Designing a minibinder for the tryptophan-rich helical face of a sulphohydrolase domain

The landmark of this site is a tryptophan on one of the target's helices, a broad aromatic surface that also carries a polar N-H. The target is the N-sulphoglucosamine sulphohydrolase C-terminal domain-containing protein from unclassified Siphonobacter, and the binder is a 64-residue minibinder. Every structure and verdict here is a model's computed opinion of the interface, not a lab measurement.

Target sequence: MTSVELGNPAGKWLAAAALDRWHMYQGQPQKYGTQLVPDEGRYRLWDIDPDTTDEEQAQWNVPALAEMERRASQLTLENKARQKASFRTHHHHGLH

Starting binder sequence: MEEEEEIEEIEEMVKALLEVIKKYVGGDPEKREEVMEIFVEEASYNVPEVFSPDTIRSIILKLA

That tryptophan is the target's W22. In the starting model, the binder's V25, K31, V35 and I38 pack around it, and E34 hydrogen-bonds to it. Further along, the binder's F39 sits on the target's L14, A15 and A18, while V20 covers L19 and W60. Each step below changes the baseline, meaning the best design so far.

Problem: Is E42H plus A43P, two neighboring changes on the binder's helix 2, an upgrade?

Solution: No, a large predicted downgrade, so the baseline stays. E42 had a salt bridge with the target's R21, and A43 sat near L14. The model no longer places the variant confidently, so there are no new contacts to compare. Proline cannot make the usual backbone hydrogen bond within a helix, which may be part of the trouble.

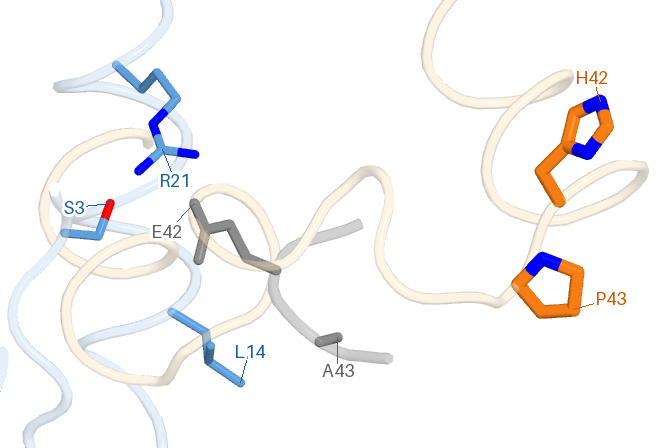
E42H and A43P near the target's L14 and R21 (blue), laid onto the earlier pose, with old side chains gray and new ones orange. Throughout, dashed lines are the polar contacts of just the one model drawn; some don't hold up in repeat predictions, and the text doesn't count them.

Problem: Quick sanity check on A16L (helix 1) with F39V (helix 2): gain, loss, or wash?

Solution: Loss, and a large one by prediction; the baseline stays. A16 packed on the target's K12, and F39 covered L14, A15 and A18. Confidence in the pose disappears. Valine lacks phenylalanine's broad ring, a plausible cause, but A16L changes at the same time and could share the blame.

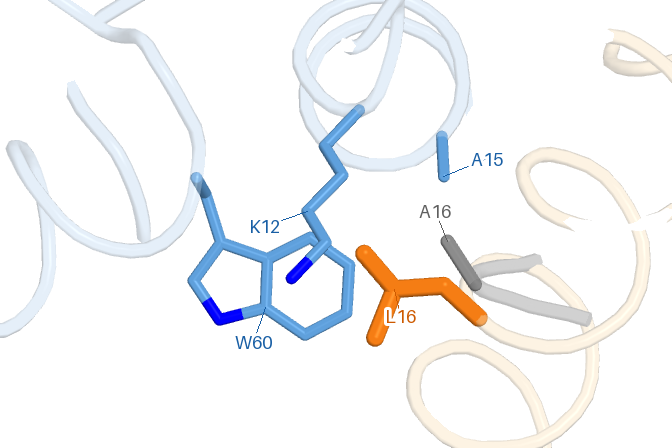
A16L near the target's K12, A15 and W60, laid onto the earlier pose.

Problem: We would like to know, if possible, whether the L17K, E19D variant, with both changes on helix 1, should be considered a downgrade from the baseline.

Solution: Yes, a severe downgrade in the model's view, and the baseline is kept. L17 lay close to the target's A15, and E19 packed on W60. Neither contact can be traced in the variant, which has no trustworthy pose. Lysine's charge probably suits a spot beside alanine less well than leucine does, though the pair cannot be separated.

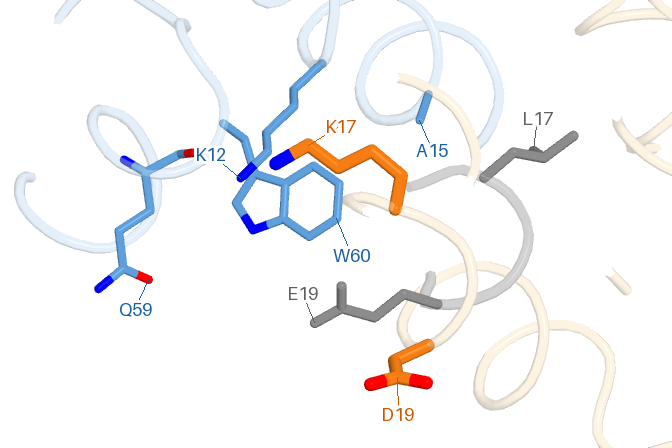
L17K and E19D near the target's K12, A15, Q59 and W60, laid onto the earlier pose.

Problem: Explain what K23R (helix 1) and F39M (helix 2) do to the binding of the binder.

Solution: Together they are predicted to impair it badly, so the baseline holds. K23 only skirted the target's E56, while F39 packed on L14, A15 and A18. Once more the model cannot settle on a pose. Methionine is greasy but has no ring, so losing the aromatic surface is a reasonable suspicion.

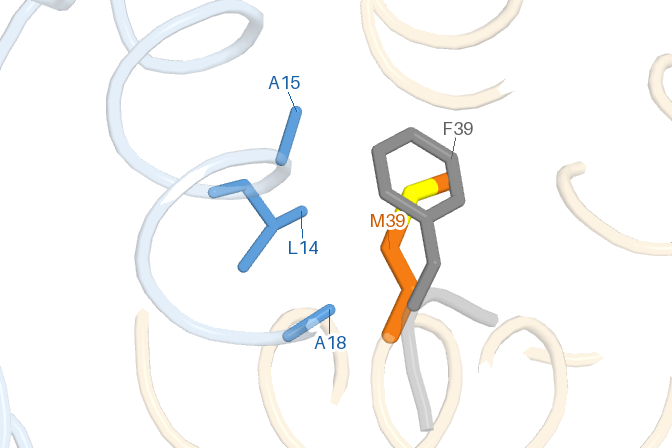
F39M near the target's L14, A15 and A18.

Problem: Would K23R plus N46L, the second near the end of helix 2, tighten or loosen the grip on the target?

Solution: Neither, likely: the prediction is about level, and the baseline stays. R23 keeps its positive charge and shifts from the edge of the target's E56 toward Q59 and W60. L46 still packs on L14 but gives up W13. Since K23R is tolerated here, F39M becomes the likelier culprit in the previous step.

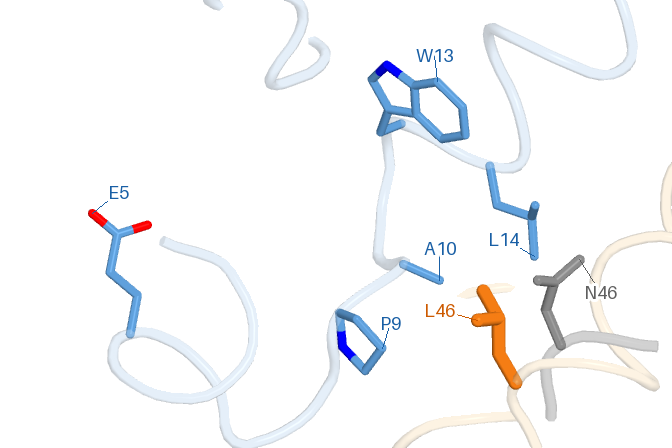
N46L near the target's E5, P9, A10, W13 and L14.

Problem: Could E34L with I38A, both on helix 2, boost the binder's predicted affinity for the target?

Solution: No, the pair is predicted to weaken binding, and the baseline is retained. E34 loses its hydrogen bond to the target's W22, and L34 hardly contacts that ring. I38 had packed on A18, R21, W22 and Y25; A38 reaches only A18. Alanine is probably too small for this spot, but the lost hydrogen bond may matter too.

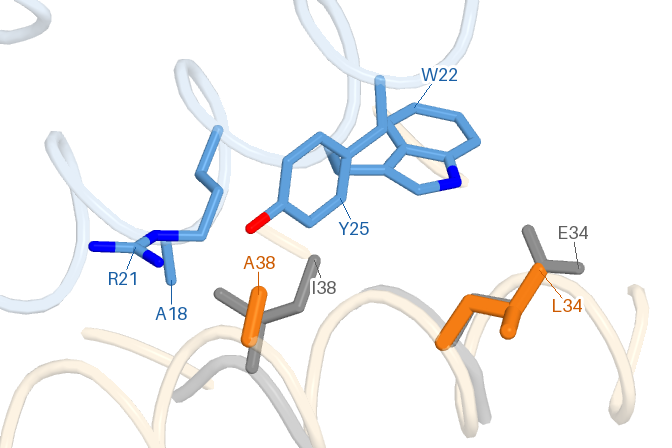
I38A and E34L near the target's A18, R21, W22 and Y25.

Problem: Is A16P (helix 1) plus E42V (helix 2) an upgrade?

Solution: Yes, a predicted upgrade, and both changes carry forward. P16 packs on the target's G11, K12 and W60, where A16 had only K12. V42 trades the salt bridge with R21 for packing on W13 and L14, and the binder's A43 now packs on L14 as well. Y24 loses its hydrogen bond to E56. The extra nonpolar contact plausibly outweighs the lost polar ones, though neither change is tested alone.

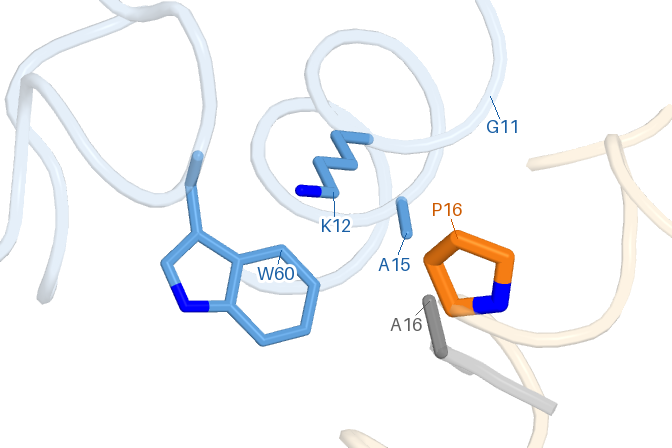
A16P near the target's G11, K12, A15 and W60.

Problem: Quick sanity check on M13F and V20M, both on helix 1: gain, loss, or wash?

Solution: Loss, by prediction, and the baseline from the last step stays. Locally both changes add contact: F13 reaches the target's A10 and G11 as well as L14, and M20 touches A15, A16, L19, Y32 and W60 where V20 had L19 and W60. Elsewhere, Y24 slips off K31, V42 off W13 and A43 off L14. Perhaps the larger side chains shift the binder slightly.

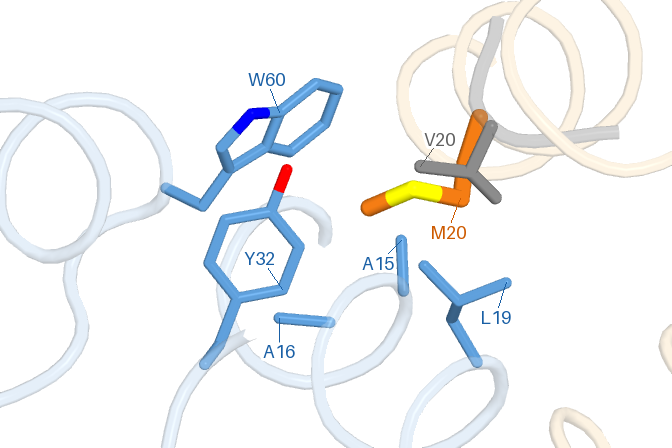
V20M near the target's A15, A16, L19, Y32 and W60.

Problem: We would like to know, if possible, whether the V20M, A43V variant, changed on helix 1 and helix 2, should be considered a downgrade from the baseline.

Solution: Yes, a predicted downgrade, so nothing is carried forward. M20 makes the same broad set of contacts as in the previous step, and V43 still packs on the target's L14. But its neighbor V42 loses both W13 and L14. The bulkier valine may crowd that corner, though V20M is not cleared by this result.

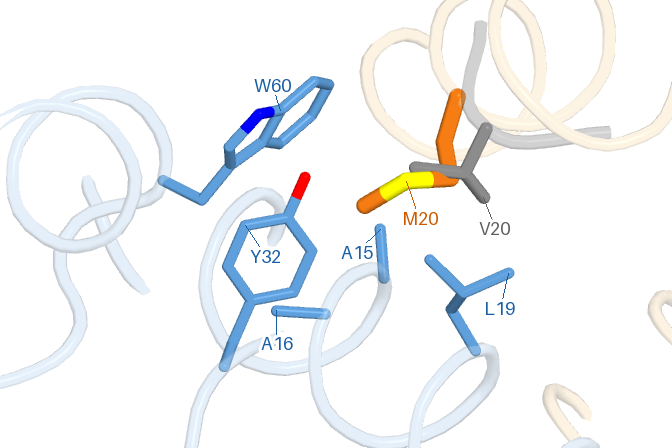
V20M, here paired with A43V, near the target's A15, A16, L19, Y32 and W60.

Problem: Explain what V25M, at the end of helix 1, and Y45Q, on helix 2, do to the binding of the binder.

Solution: They are expected to leave it roughly unchanged, and the baseline stays. M25 packs on the target's W22 just as V25 did, one nonpolar side chain replacing another. Y45 had no steady contact, and Q45 only grazes R21. Small shifts elsewhere, such as Y24 trading K31 for a hydrogen bond to Y32, seem to cancel out.

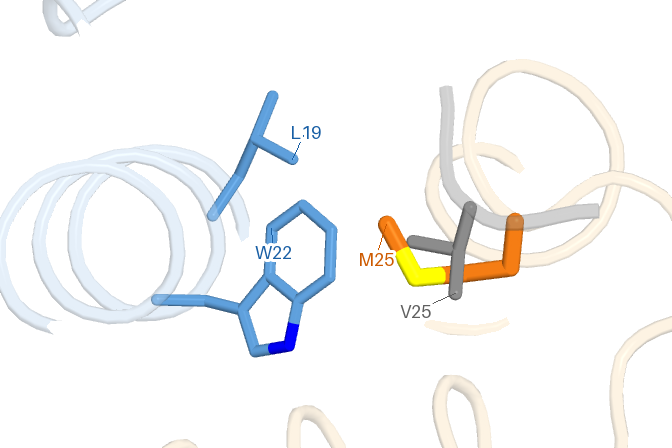
V25M near the target's L19 and W22.

Problem: Would V20M plus Y24H, both on helix 1, tighten or loosen the grip on the target?

Solution: Tighten it, the model predicts, and both changes join the baseline. M20 again spreads over the target's A15, A16, L19, Y32 and W60. H24 keeps Y24's packing on L19 and K31, and adds both packing and a hydrogen bond to Y32. The binder's E9, E12 and M13 also gain contacts at L6 and G7, while P16 loses W60 and V42 loses W13. Histidine is both aromatic and polar, which plausibly suits Y32. V20M lost in two other pairings, so its partner seems to matter.

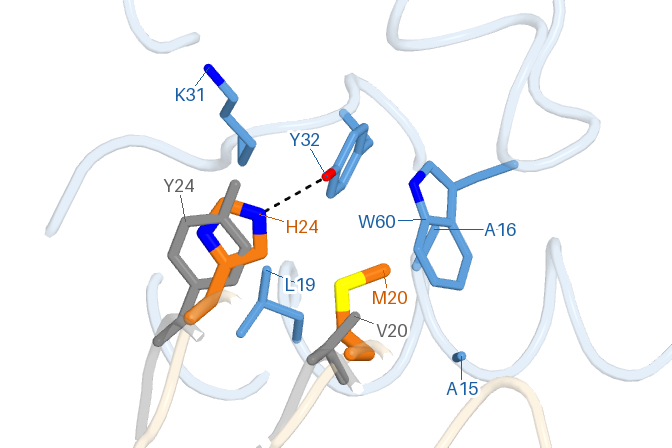
V20M and Y24H near the target's A15, A16, L19, K31, Y32 and W60.

Problem: Could V25F (helix 1) with Y45D (helix 2) boost the binder's predicted affinity for the target?

Solution: No, the model expects weaker binding, and the baseline remains. That is not obvious from the changed residues: F25 packs on the target's L19 as well as W22, and D45 forms a salt bridge with R21. The costs lie elsewhere, as H24 leaves K31 and V42 swaps L14 for A17. The contacts alone don't settle which change is responsible.

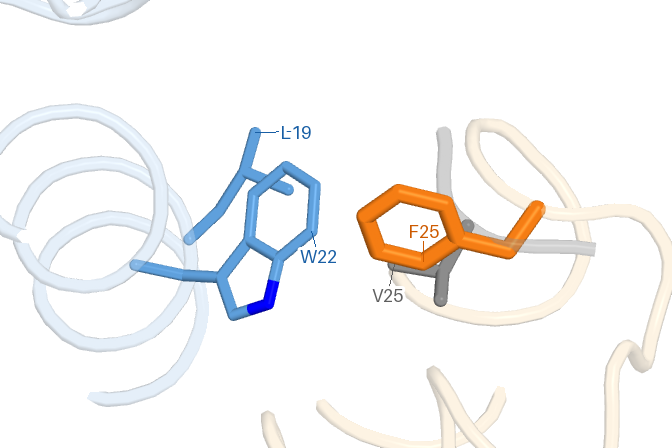
V25F near the target's L19 and W22.

Problem: Is M13F (helix 1) plus I38T (helix 2) an upgrade?

Solution: No, a predicted downgrade; the baseline stands. F13 gains the target's A10 and G11 but loses G7, and the binder's E9 and E12 lose L6 and G7. T38 keeps A18, R21 and W22 but drops Y25. Threonine is smaller and more polar than isoleucine, which may weaken this greasy patch.

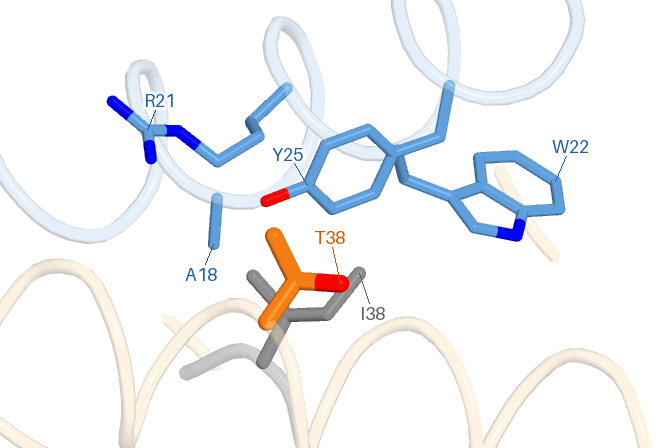
I38T near the target's A18, R21, W22 and Y25.

Problem: Quick sanity check on E34L and V35W, side by side on helix 2: gain, loss, or wash?

Solution: Loss, a large one by prediction, with the baseline unchanged. E34 hydrogen-bonded to the target's W22, and V35 packed on it. Now no pose is reliable enough to read. Leucine cannot replace glutamate's polar contact, and tryptophan is far bulkier than valine; either could be at fault.

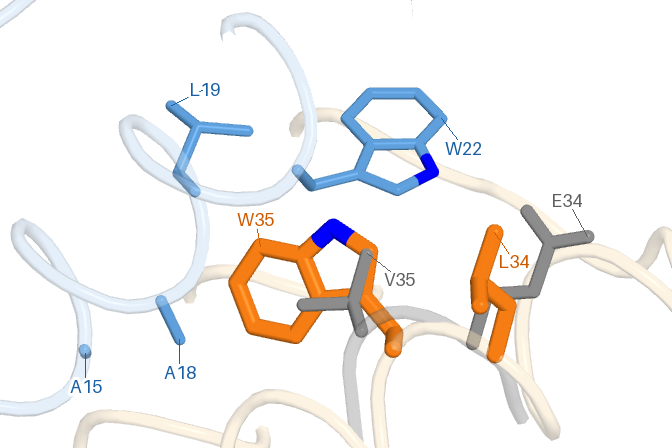
V35W and E34L near the target's A15, A18, L19 and W22.

Problem: We would like to know, if possible, whether the E12S, E33Y variant, changed on helix 1 and helix 2, should be considered a downgrade from the baseline.

Solution: No, essentially a lateral move by prediction, so the baseline is kept. S12 still packs on the target's G7, and its side chain adds a hydrogen bond to the backbone of N8. Residue 33 has no steady contact before or after. One extra polar contact apparently isn't enough to shift the verdict.

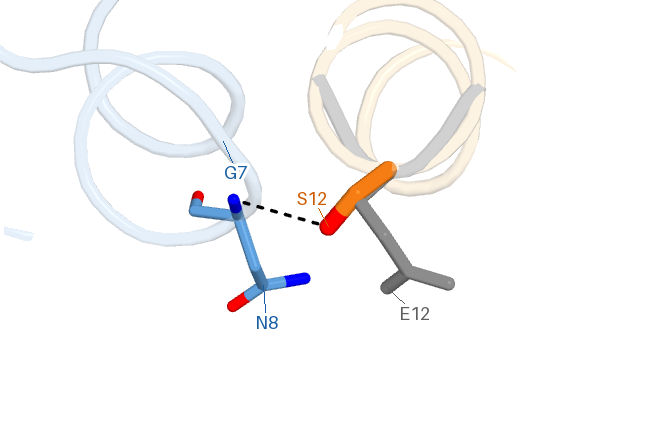
E12S near the target's G7 and N8.

Problem: Explain what M13F and E19P, both on helix 1, do to the binding of the binder.

Solution: They are predicted to impair it, and the baseline stays. P19 packs on the target's W60, which E19 only brushed. F13 picks up A10 and G11 but loses G7 and L14, and the binder's E9 and E12 again let go of L6 and G7. Phenylalanine's rigid ring may fit this corner less well than flexible methionine.

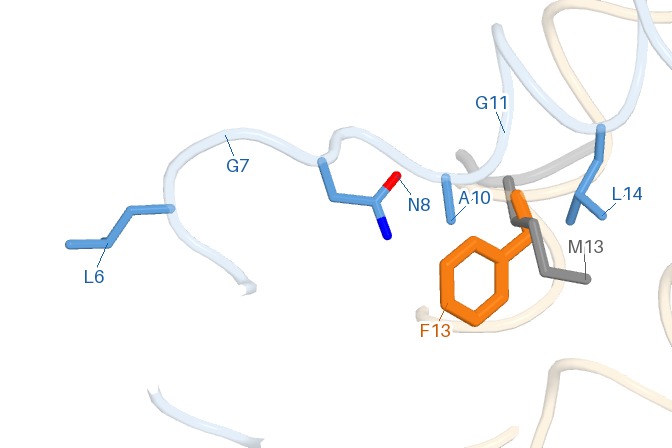
M13F near the target's L6, G7, N8, A10, G11 and L14.

The overall best is therefore the baseline set by V20M and Y24H, built on A16P and E42V. It is predicted to be far better than the start, with a confident modelled interface.

Final binder sequence: MEEEEEIEEIEEMVKPLLEMIKKHVGGDPEKREEVMEIFVEVASYNVPEVFSPDTIRSIILKLA

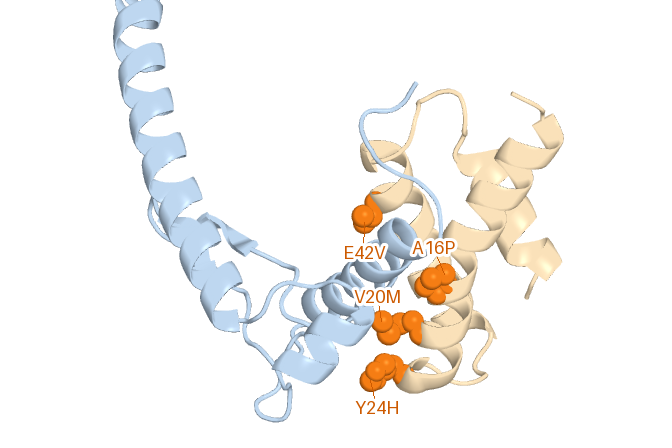
The whole final complex, with the target pale blue, the binder pale orange and the side chains that differ from the start as orange spheres.

What does this target want from a binder? Around its W22, the predictions favor a medium-sized nonpolar residue at binder position 25, isoleucine at 38 and glutamate at 34. Both variants with E34L fall, as do both that shrink I38. At 39, over the target's L14, A15 and A18, keep phenylalanine: valine and methionine both come with a collapse in confidence.

Along helix 1, methionine at 13 looks better than phenylalanine, which loses in all three pairings. Methionine at 20 and histidine at 24 work as a pair near the target's L19 and Y32, and proline at 16 with valine at 42 does well near K12 and L14. None of these four is proven alone. Avoid extra bulk or proline at 43 and a charge at 17, with the caution that those changes also came in pairs. Positions 12, 23, 33 and 46 look more forgiving. Overall, the predictions favor snug nonpolar packing with a few well-placed polar contacts, and new contacts at one residue count for little if its neighbors lose theirs.